Engineer: The target is a cyclin-dependent kinase from Aquilegia coerulea: MDRFDIEEEPFAGGASGRVYNTRIRDSNKSVVIKKIPIPRNILSPRNVREISLLLELKHPNIVQLLEPVAVMEEQLCLVFECFGWDLQEHMQTKPERYPTLRKSFLQQMLEAVAFCHSKDVIHRDLKPANILVDTNANPPVVKVADFGLARGFITEASLSPEVVTFGYRAPELHLGAPYSTPIDIWSVGCIFFEMVTMKNLIPANCESEEMNRIFSIMGTPTEEIWPGVAELPLYSSDFRRYAPQDLETMVSDLEPAGVDLLRRMLTLDPSQRITAQNALGHAYFQDP

The starting minibinder is: NKEIADKFRLIKDILKNTDEEKGKLLTARGLAGGRKEDVESDDFKDPETKETGKELYEMYLEVKDYLENSDDEDIIEASNDAAMYMLEIQAKQ

Co-folded model of the target and the binder:
Amino acid sequence: MDRFDIEEEPFAGGASGRVYNTRIRDSNKSVVIKKIPIPRNILSPRNVREISLLLELKHPNIVQLLEPVAVMEEQLCLVFECFGWDLQEHMQTKPERYPTLRKSFLQQMLEAVAFCHSKDVIHRDLKPANILVDTNANPPVVKVADFGLARGFITEASLSPEVVTFGYRAPELHLGAPYSTPIDIWSVGCIFFEMVTMKNLIPANCESEEMNRIFSIMGTPTEEIWPGVAELPLYSSDFRRYAPQDLETMVSDLEPAGVDLLRRMLTLDPSQRITAQNALGHAYFQDP
Amino acid sequence: NKEIADKFRLIKDILKNTDEEKGKLLTARGLAGGRKEDVESDDFKDPETKETGKELYEMYLEVKDYLENSDDEDIIEASNDAAMYMLEIQAKQ
Repeated sequence: MDRFDIEEEPFAGGASGRVYNTRIRDSNKSVVIKKIPIPRNILSPRNVREISLLLELKHPNIVQLLEPVAVMEEQLCLVFECFGWDLQEHMQTKPERYPTLRKSFLQQMLEAVAFCHSKDVIHRDLKPANILVDTNANPPVVKVADFGLARGFITEASLSPEVVTFGYRAPELHLGAPYSTPIDIWSVGCIFFEMVTMKNLIPANCESEEMNRIFSIMGTPTEEIWPGVAELPLYSSDFRRYAPQDLETMVSDLEPAGVDLLRRMLTLDPSQRITAQNALGHAYFQDP
Repeated sequence: NKEIADKFRLIKDILKNTDEEKGKLLTARGLAGGRKEDVESDDFKDPETKETGKELYEMYLEVKDYLENSDDEDIIEASNDAAMYMLEIQAKQ
């Protein structure tokens, strides 16, 4: 800890902890410290396993976890590389750039996701705030932050509802299904839609609102489109019945290959949803 | 309580007295793997190292319930010290 000059105020925070701009005193290099709550100052076996896996995640499109530093004041301090500014801010300030940037950014996100999924690592909380952009690079570089942190530490620490970000969570999470890597593809699909339209596909402020908005857009799941859905723990025969909307009309300036990829990423049934690896081979990325 | 803390210290001492590459494997497959199939992994090429990994896994299983339910500062300090050492070994690459 004495190697680091940590800013007093966090510049970001969320379900997985608070984030601080930091400088390494000897080199004056910028890094980011994430302080993650650990109840009773105990690093659990699950915490150790998850951090060990994160240290092995080295990829050009993943924000590198450099080292764990300390356990103090019921927090674990993790050092990450400092990289760019987040996609949410970038879309707000440079929306006119996205017709030319979005294919490359999507591809880079999928490269990161495919790499982690090949190692059975799930992000669980992909959203524009977790996608970092360096526009000083040519071409611009995207890196995904916080792979694997949110669920391991959030489950062991009390989770405040006001720190949970809605709008990117997959339908299987709302229905209480066992989840796996497909939840990240759903989130990337939501981000893809947002990069095309500059609008949140699923604006929501609570879990029930998010679920209903998913159904209002994709249609209420039935056994025909999602075999086995009626057997899921939180499925209800009382769900409002919605017909699916036409995604093509919602993303009218996206070429047909892009619309097809988006549709495959936003498939309700996780077993039918496209994988990151197959998405990288999609016709959308075949054109220069 | 002292007995449990001393088991965590023993785990750290075993790792410190093992060469660095074996220590990474013992951490990744024995302690941090957290599953029985990890300690039986074919990644262990040395039978002696594999047996050490099984011993460390069994020791950790024995004490983890005390860790989850304890507010004893000595246990917490010893367990975190061992955990931080394990993560430092992993970070060296």

Analyst: Every structure and outcome here reflects a computed prediction of the interface, not a laboratory measurement.

Engineer: The first variant is Y60->M/I76->K/A91->E. These binder residues rest against target P45, I42 and L55, respectively. What happens?

Analyst: It is predicted to destabilize the complex greatly, so the starting design remains the baseline. No reliable binding arrangement emerges. Placing charges against the hydrophobic target residues I42 and L55 is plausibly costly, though no substitution is tested alone.

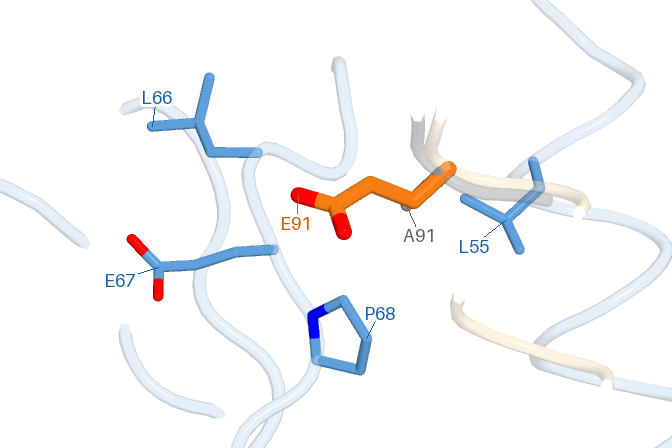
Binder A91->E is shown with the old side chain in gray, the new one in orange, and target L55, L66, E67 and P68 in blue. Here and below, any dashes link polar atoms that lie close in one sampled model; only those that persist from model to model count as bonds in the text.

Engineer: What about Y60->L/I76->V, again at the contacts with target P45 and I42?

Analyst: This pair is predicted to destabilize the complex. The binder's placement is uncertain, but both replacements are smaller and may leave those nonpolar contacts underfilled.

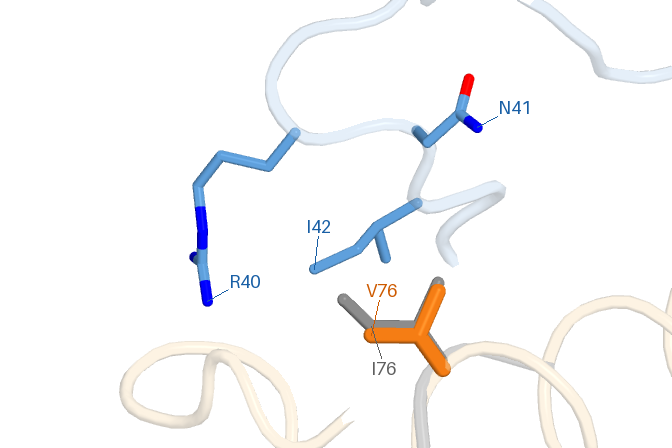
Binder I76->V is shown beside target R40, N41 and I42.

Engineer: Next is A32->E/N69->P/N80->T. Binder A32 grazes target V48, R49 and S52, binder N69 brushes target R40, and binder N80 hydrogen-bonds to the backbone of target N41 and L43.

Analyst: Strong destabilization is predicted, with no dependable pose. Threonine may fail to reproduce the amide's hydrogen bonds, but the added charge or a proline-constrained loop could also be responsible.

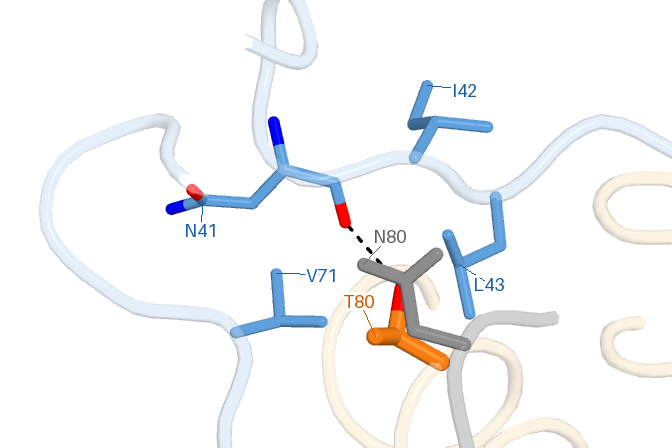
Binder N80->T is shown with target N41, I42, L43 and V71.

Engineer: And K64->Q/N69->D? The old residues make only glancing contact with target P45 and R40, respectively.

Analyst: This variant is predicted to stabilize the complex and becomes the baseline. Binder Q64 settles against target P45, while binder D69 still only brushes target R40. Binder R35 also loses its close approach to the like-charged target R49. Better packing and a less positive binder near these target arginines may both help.

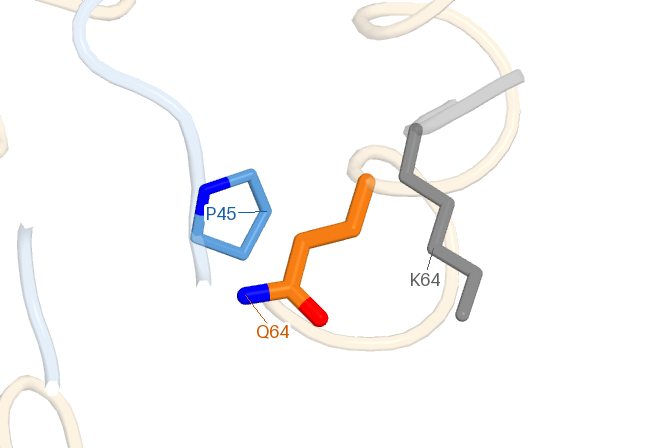
Binder K64->Q is shown next to target P45.

Engineer: How does G34->H/L67->F/A83->V fare? Binder G34 has no steady partner, binder L67 lies against target I42, and binder A83 skims target L43 and V48.

Analyst: It is predicted to destabilize the complex severely. No trustworthy pose results, so I can only suggest that the larger side chains crowd a tight fit.

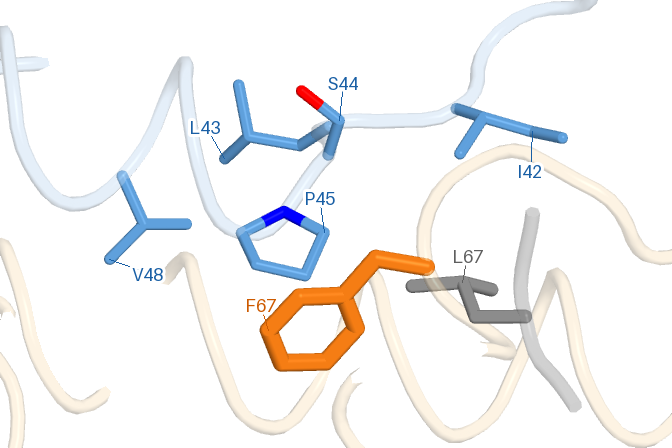
Binder L67->F is overlaid on the baseline pose near target I42, L43, S44, P45 and V48.

Engineer: Then comes I14->T/E20->D/G34->H. None of these binder residues consistently touches the target.

Analyst: Together they are predicted to stabilize the complex greatly, and all three join the baseline. Binder H34 now lies against target R49, while the other two still lack steady contacts. Elsewhere, binder A83 closes onto target V48, and binder Q90 and Q93 gain hydrogen bonds to target E56. Histidine offers a flat ring for arginine to lean on, a plausible contribution, although its effect is not isolated. Its presence here also points to L67->F or A83->V as the previous variant's problem.

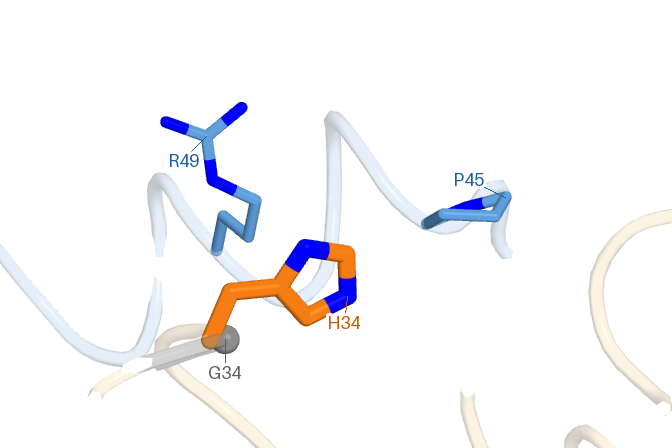
Binder G34->H is shown with target P45 and R49.

Engineer: What about R29->Y/D71->V/N80->K? Binder R29 forms a salt bridge with target E56, binder D71 grazes target R40, and binder N80 bonds to the target backbone at N41 and L43.

Analyst: The prediction is a large destabilization, leaving the binding geometry unresolved. Tyrosine cannot keep the salt bridge, and lysine cannot both donate and accept hydrogen bonds as asparagine does. Either loss could matter.

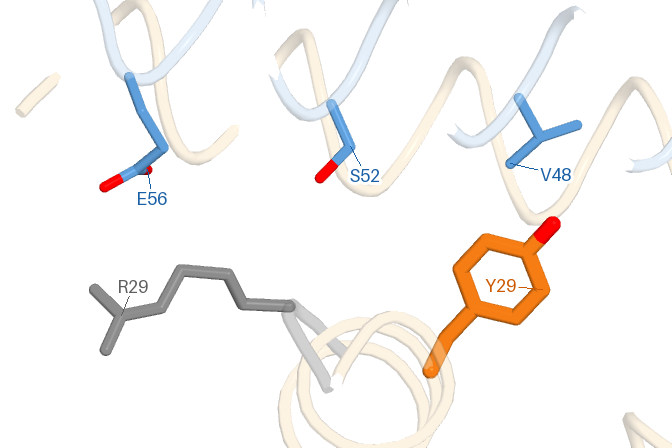
Binder R29->Y is overlaid on the baseline pose near target V48, S52 and E56.

Engineer: Next is Y60->P/E68->D/L87->Q. Binder Y60 now skims target V48, binder E68 has a backbone hydrogen bond with target R40, and binder L87 nestles among target V48, I51, S52, L55 and P68.

Analyst: These substitutions are predicted to destabilize the complex sharply, and no clear pose remains. Proline probably disrupts the binder's fourth helix, while glutamine brings a polar amide into a mostly hydrophobic patch.

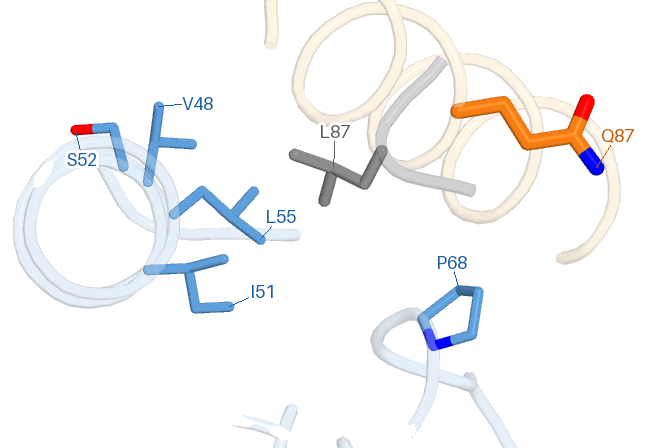
Binder L87->Q is shown among target V48, I51, S52, L55 and P68.

Engineer: And R35->Q/I76->Y/A91->L? Binder R35 hydrogen-bonds to target S52, and the other two rest on target I42 and L55.

Analyst: The complex is predicted to be much less stable. Binder Q35 has no steady partner, binder Y76 keeps target I42, and binder L91 touches target L55 and E67. However, binder M84 loses target V69 and A70, and binder Q93 loses its bond to target E56. The added bulk may shift the binder's fifth helix.

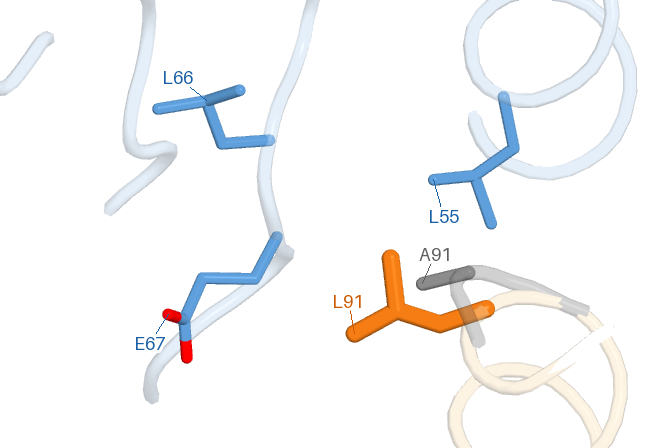
Binder A91->L is shown beside target L55, L66 and E67.

Engineer: What does A32->M/H34->F/Q93->L do? Binder A32 lightly contacts target V48, R49 and S52, binder H34 leans on target R49, and binder Q93 bonds to target E56.

Analyst: It is predicted to destabilize the complex. Binder M32 presses against target V48 and S52, binder F34 switches to target P45, and binder L93 only grazes target K58. Target E56 gains a salt bridge with binder R35 but loses its bonds to binder Q90 and Q93, and binder L87 leaves target V48. The gains apparently do not repay the losses.

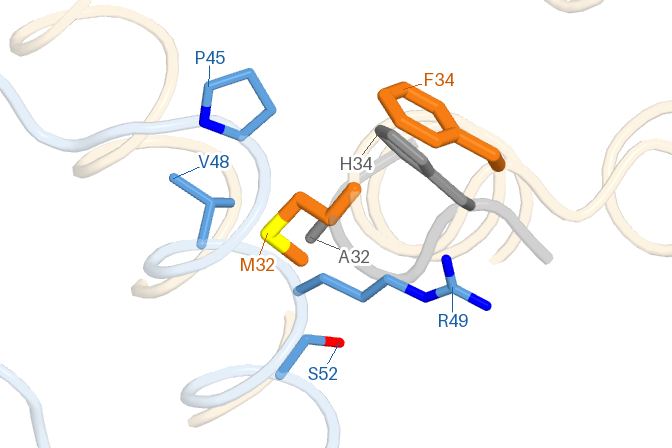
Binder A32->M/H34->F is shown with target P45, V48, R49 and S52.

Engineer: Consider E68->M/N80->S, at the backbone hydrogen bonds with target R40, N41 and L43.

Analyst: Predicted stability is essentially unchanged, so the baseline stays. Binder M68 trades its hydrogen bond for packing against target I42, S44 and P45, while binder S80 keeps only the bond to target N41. The new packing may offset the lost bonds.

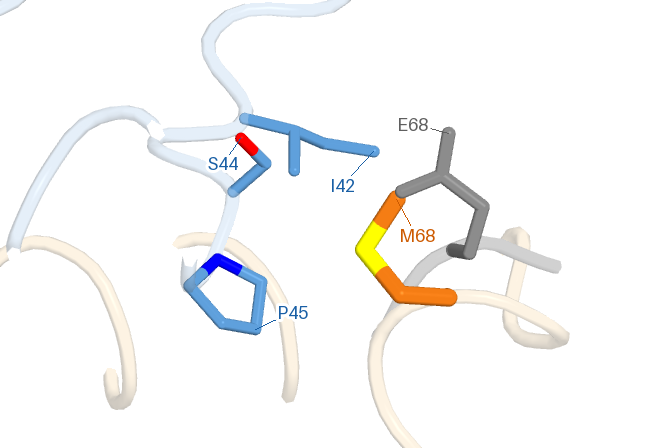
Binder E68->M is shown beside target I42, S44 and P45.

Engineer: What about H34->Q/E68->F/I76->P? The old residues engage target R49, R40 and I42, respectively.

Analyst: This variant is predicted to destabilize the complex greatly, and the binder has no well-defined placement. Proline within its fifth helix is a reasonable suspect, though the other substitutions may contribute.

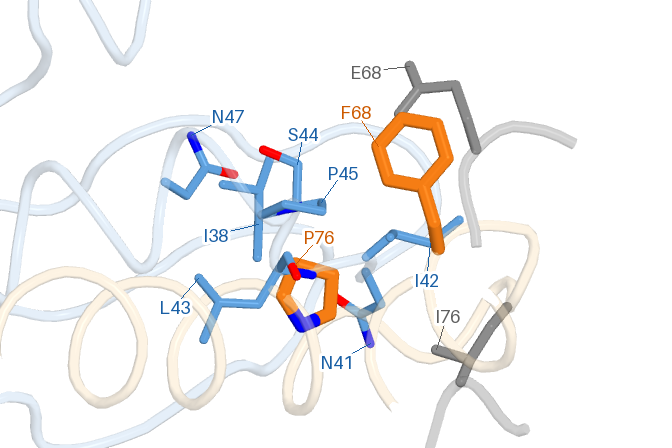
Binder E68->F/I76->P is overlaid on the baseline pose near target N41, I42, L43, S44 and P45.

Engineer: Next is Q64->Y/E68->S/Q90->N. Binder Q64 sits against target P45, and binder E68 bonds to target R40. Binder Q90 hydrogen-bonds to target S52 and E56 and touches target L55.

Analyst: A large loss of stability is predicted, without a reliable pose. Asparagine keeps glutamine's amide but may be too short to span the same partners.

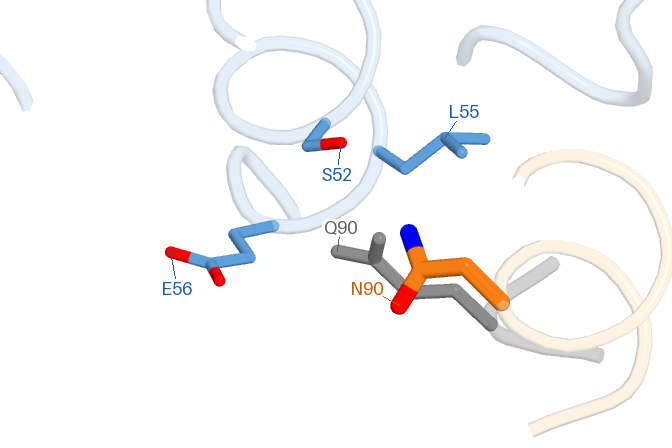
Binder Q90->N is shown with target S52, L55 and E56.

Engineer: And Q64->F/N80->Y/Q90->N? That involves the same contacts at binder Q64 and Q90, plus the bonds to target N41 and L43.

Analyst: It is predicted to destabilize the complex strongly. Binder F64 retains target P45, and binder Y80 exchanges the backbone bonds for packing against target L43, A70 and M72. Binder N90 bonds only to target S52. Target E56 also loses binder Q93, though it gains a salt bridge with binder R35. Thinner hydrogen bonding along the binder's fifth helix is a likely cause.

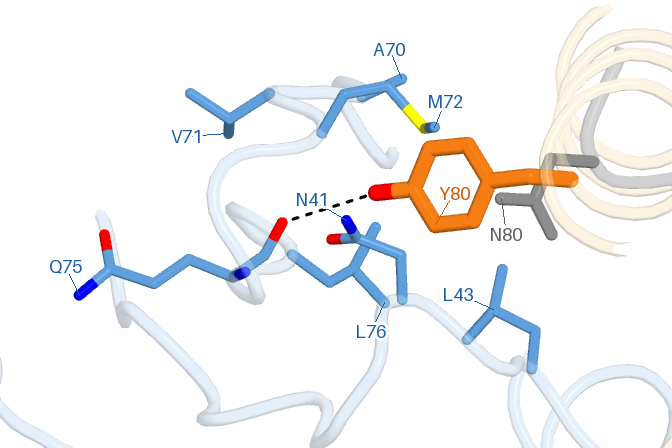
Binder N80->Y is shown near target N41, L43, A70 and M72.

Engineer: How does Q64->E/Q90->M/Q93->F fare? The first glutamine touches target P45, the second target S52, L55 and E56, and the third target E56.

Analyst: Destabilization is predicted. Binder E64 keeps target P45, binder M90 contacts target S52 and E56 without hydrogen bonds, and binder F93 brushes target K58. Binder R35 gains a salt bridge with target E56, but binder L87 and A91 lose target V48 and L55, respectively. Nonpolar side chains seem a poor match for this polar spot.

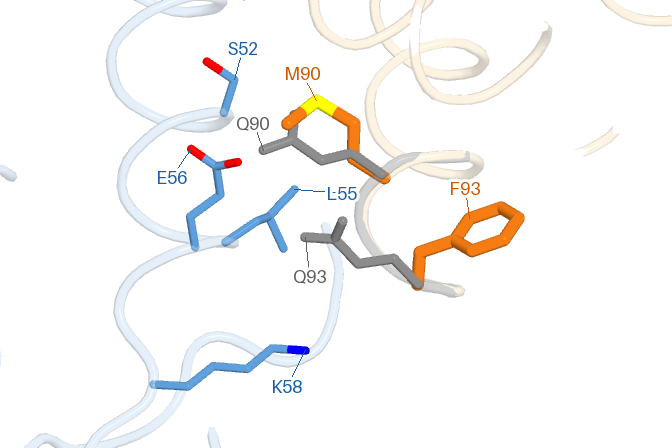
Binder Q90->M/Q93->F is shown with target S52, L55, E56 and K58.

Engineer: What about R35->F/L87->I? Binder R35 bonds to target S52, and binder L87 fills the patch around target V48, I51, L55 and P68.

Analyst: The pair is predicted to destabilize the complex severely, with no convincing pose. Phenylalanine cannot supply arginine's hydrogen bond, and isoleucine branches closer to the backbone than leucine, which may spoil the fit.

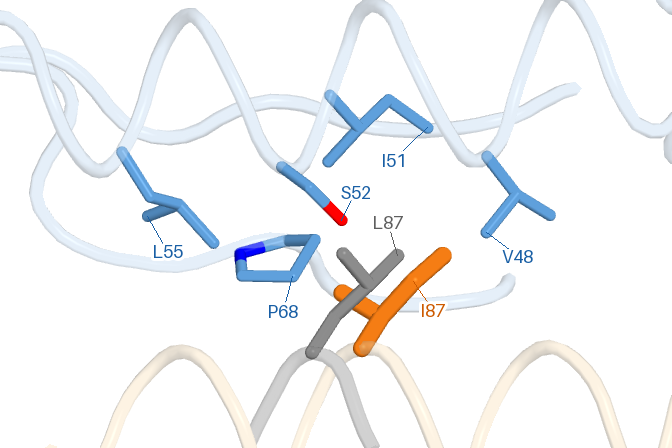
Binder L87->I is shown among target V48, I51, S52, L55 and P68.

Engineer: Which design comes out best overall?

Analyst: The baseline carrying I14->T/E20->D/G34->H/K64->Q/N69->D has a confidently modelled interface and is predicted to form a far more stable complex than the start. Its sequence is: NKEIADKFRLIKDTLKNTDDEKGKLLTARGLAGHRKEDVESDDFKDPETKETGKELYEMYLEVQDYLEDSDDEDIIEASNDAAMYMLEIQAKQ

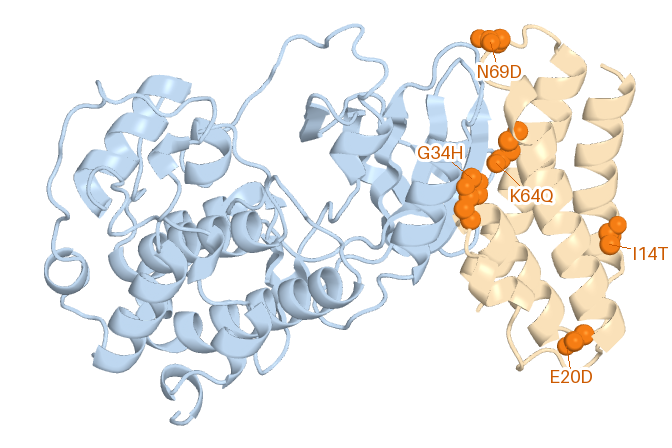
The final complex is shown with the target in pale blue, the binder in pale orange, and side chains that differ from the start as orange spheres.

Engineer: So what does this target want from a binder?

Analyst: The predictions favor a helix with closely fitted nonpolar side chains. Binder I76, A83, M84, L87 and A91 cover the target surface around I42, L43, V48, I51, L55 and P68. Amides with enough reach secure it: binder N80 bonds to the target backbone, binder Q90 to target S52 and E56, and binder Q93 to target E56.

Around that helix, they favor binder arginines at 29 and 35 for target E56 and S52, histidine at 34 for target R49, and glutamine at 64 for target P45. Binder E68 and S70 add backbone hydrogen bonds with target R40.

They disfavor charge or extra bulk at the helix's nonpolar contacts, prolines within helices, and shorter or nonpolar replacements for binder Q90. Because every variant combines substitutions, these preferences for individual positions remain inferences.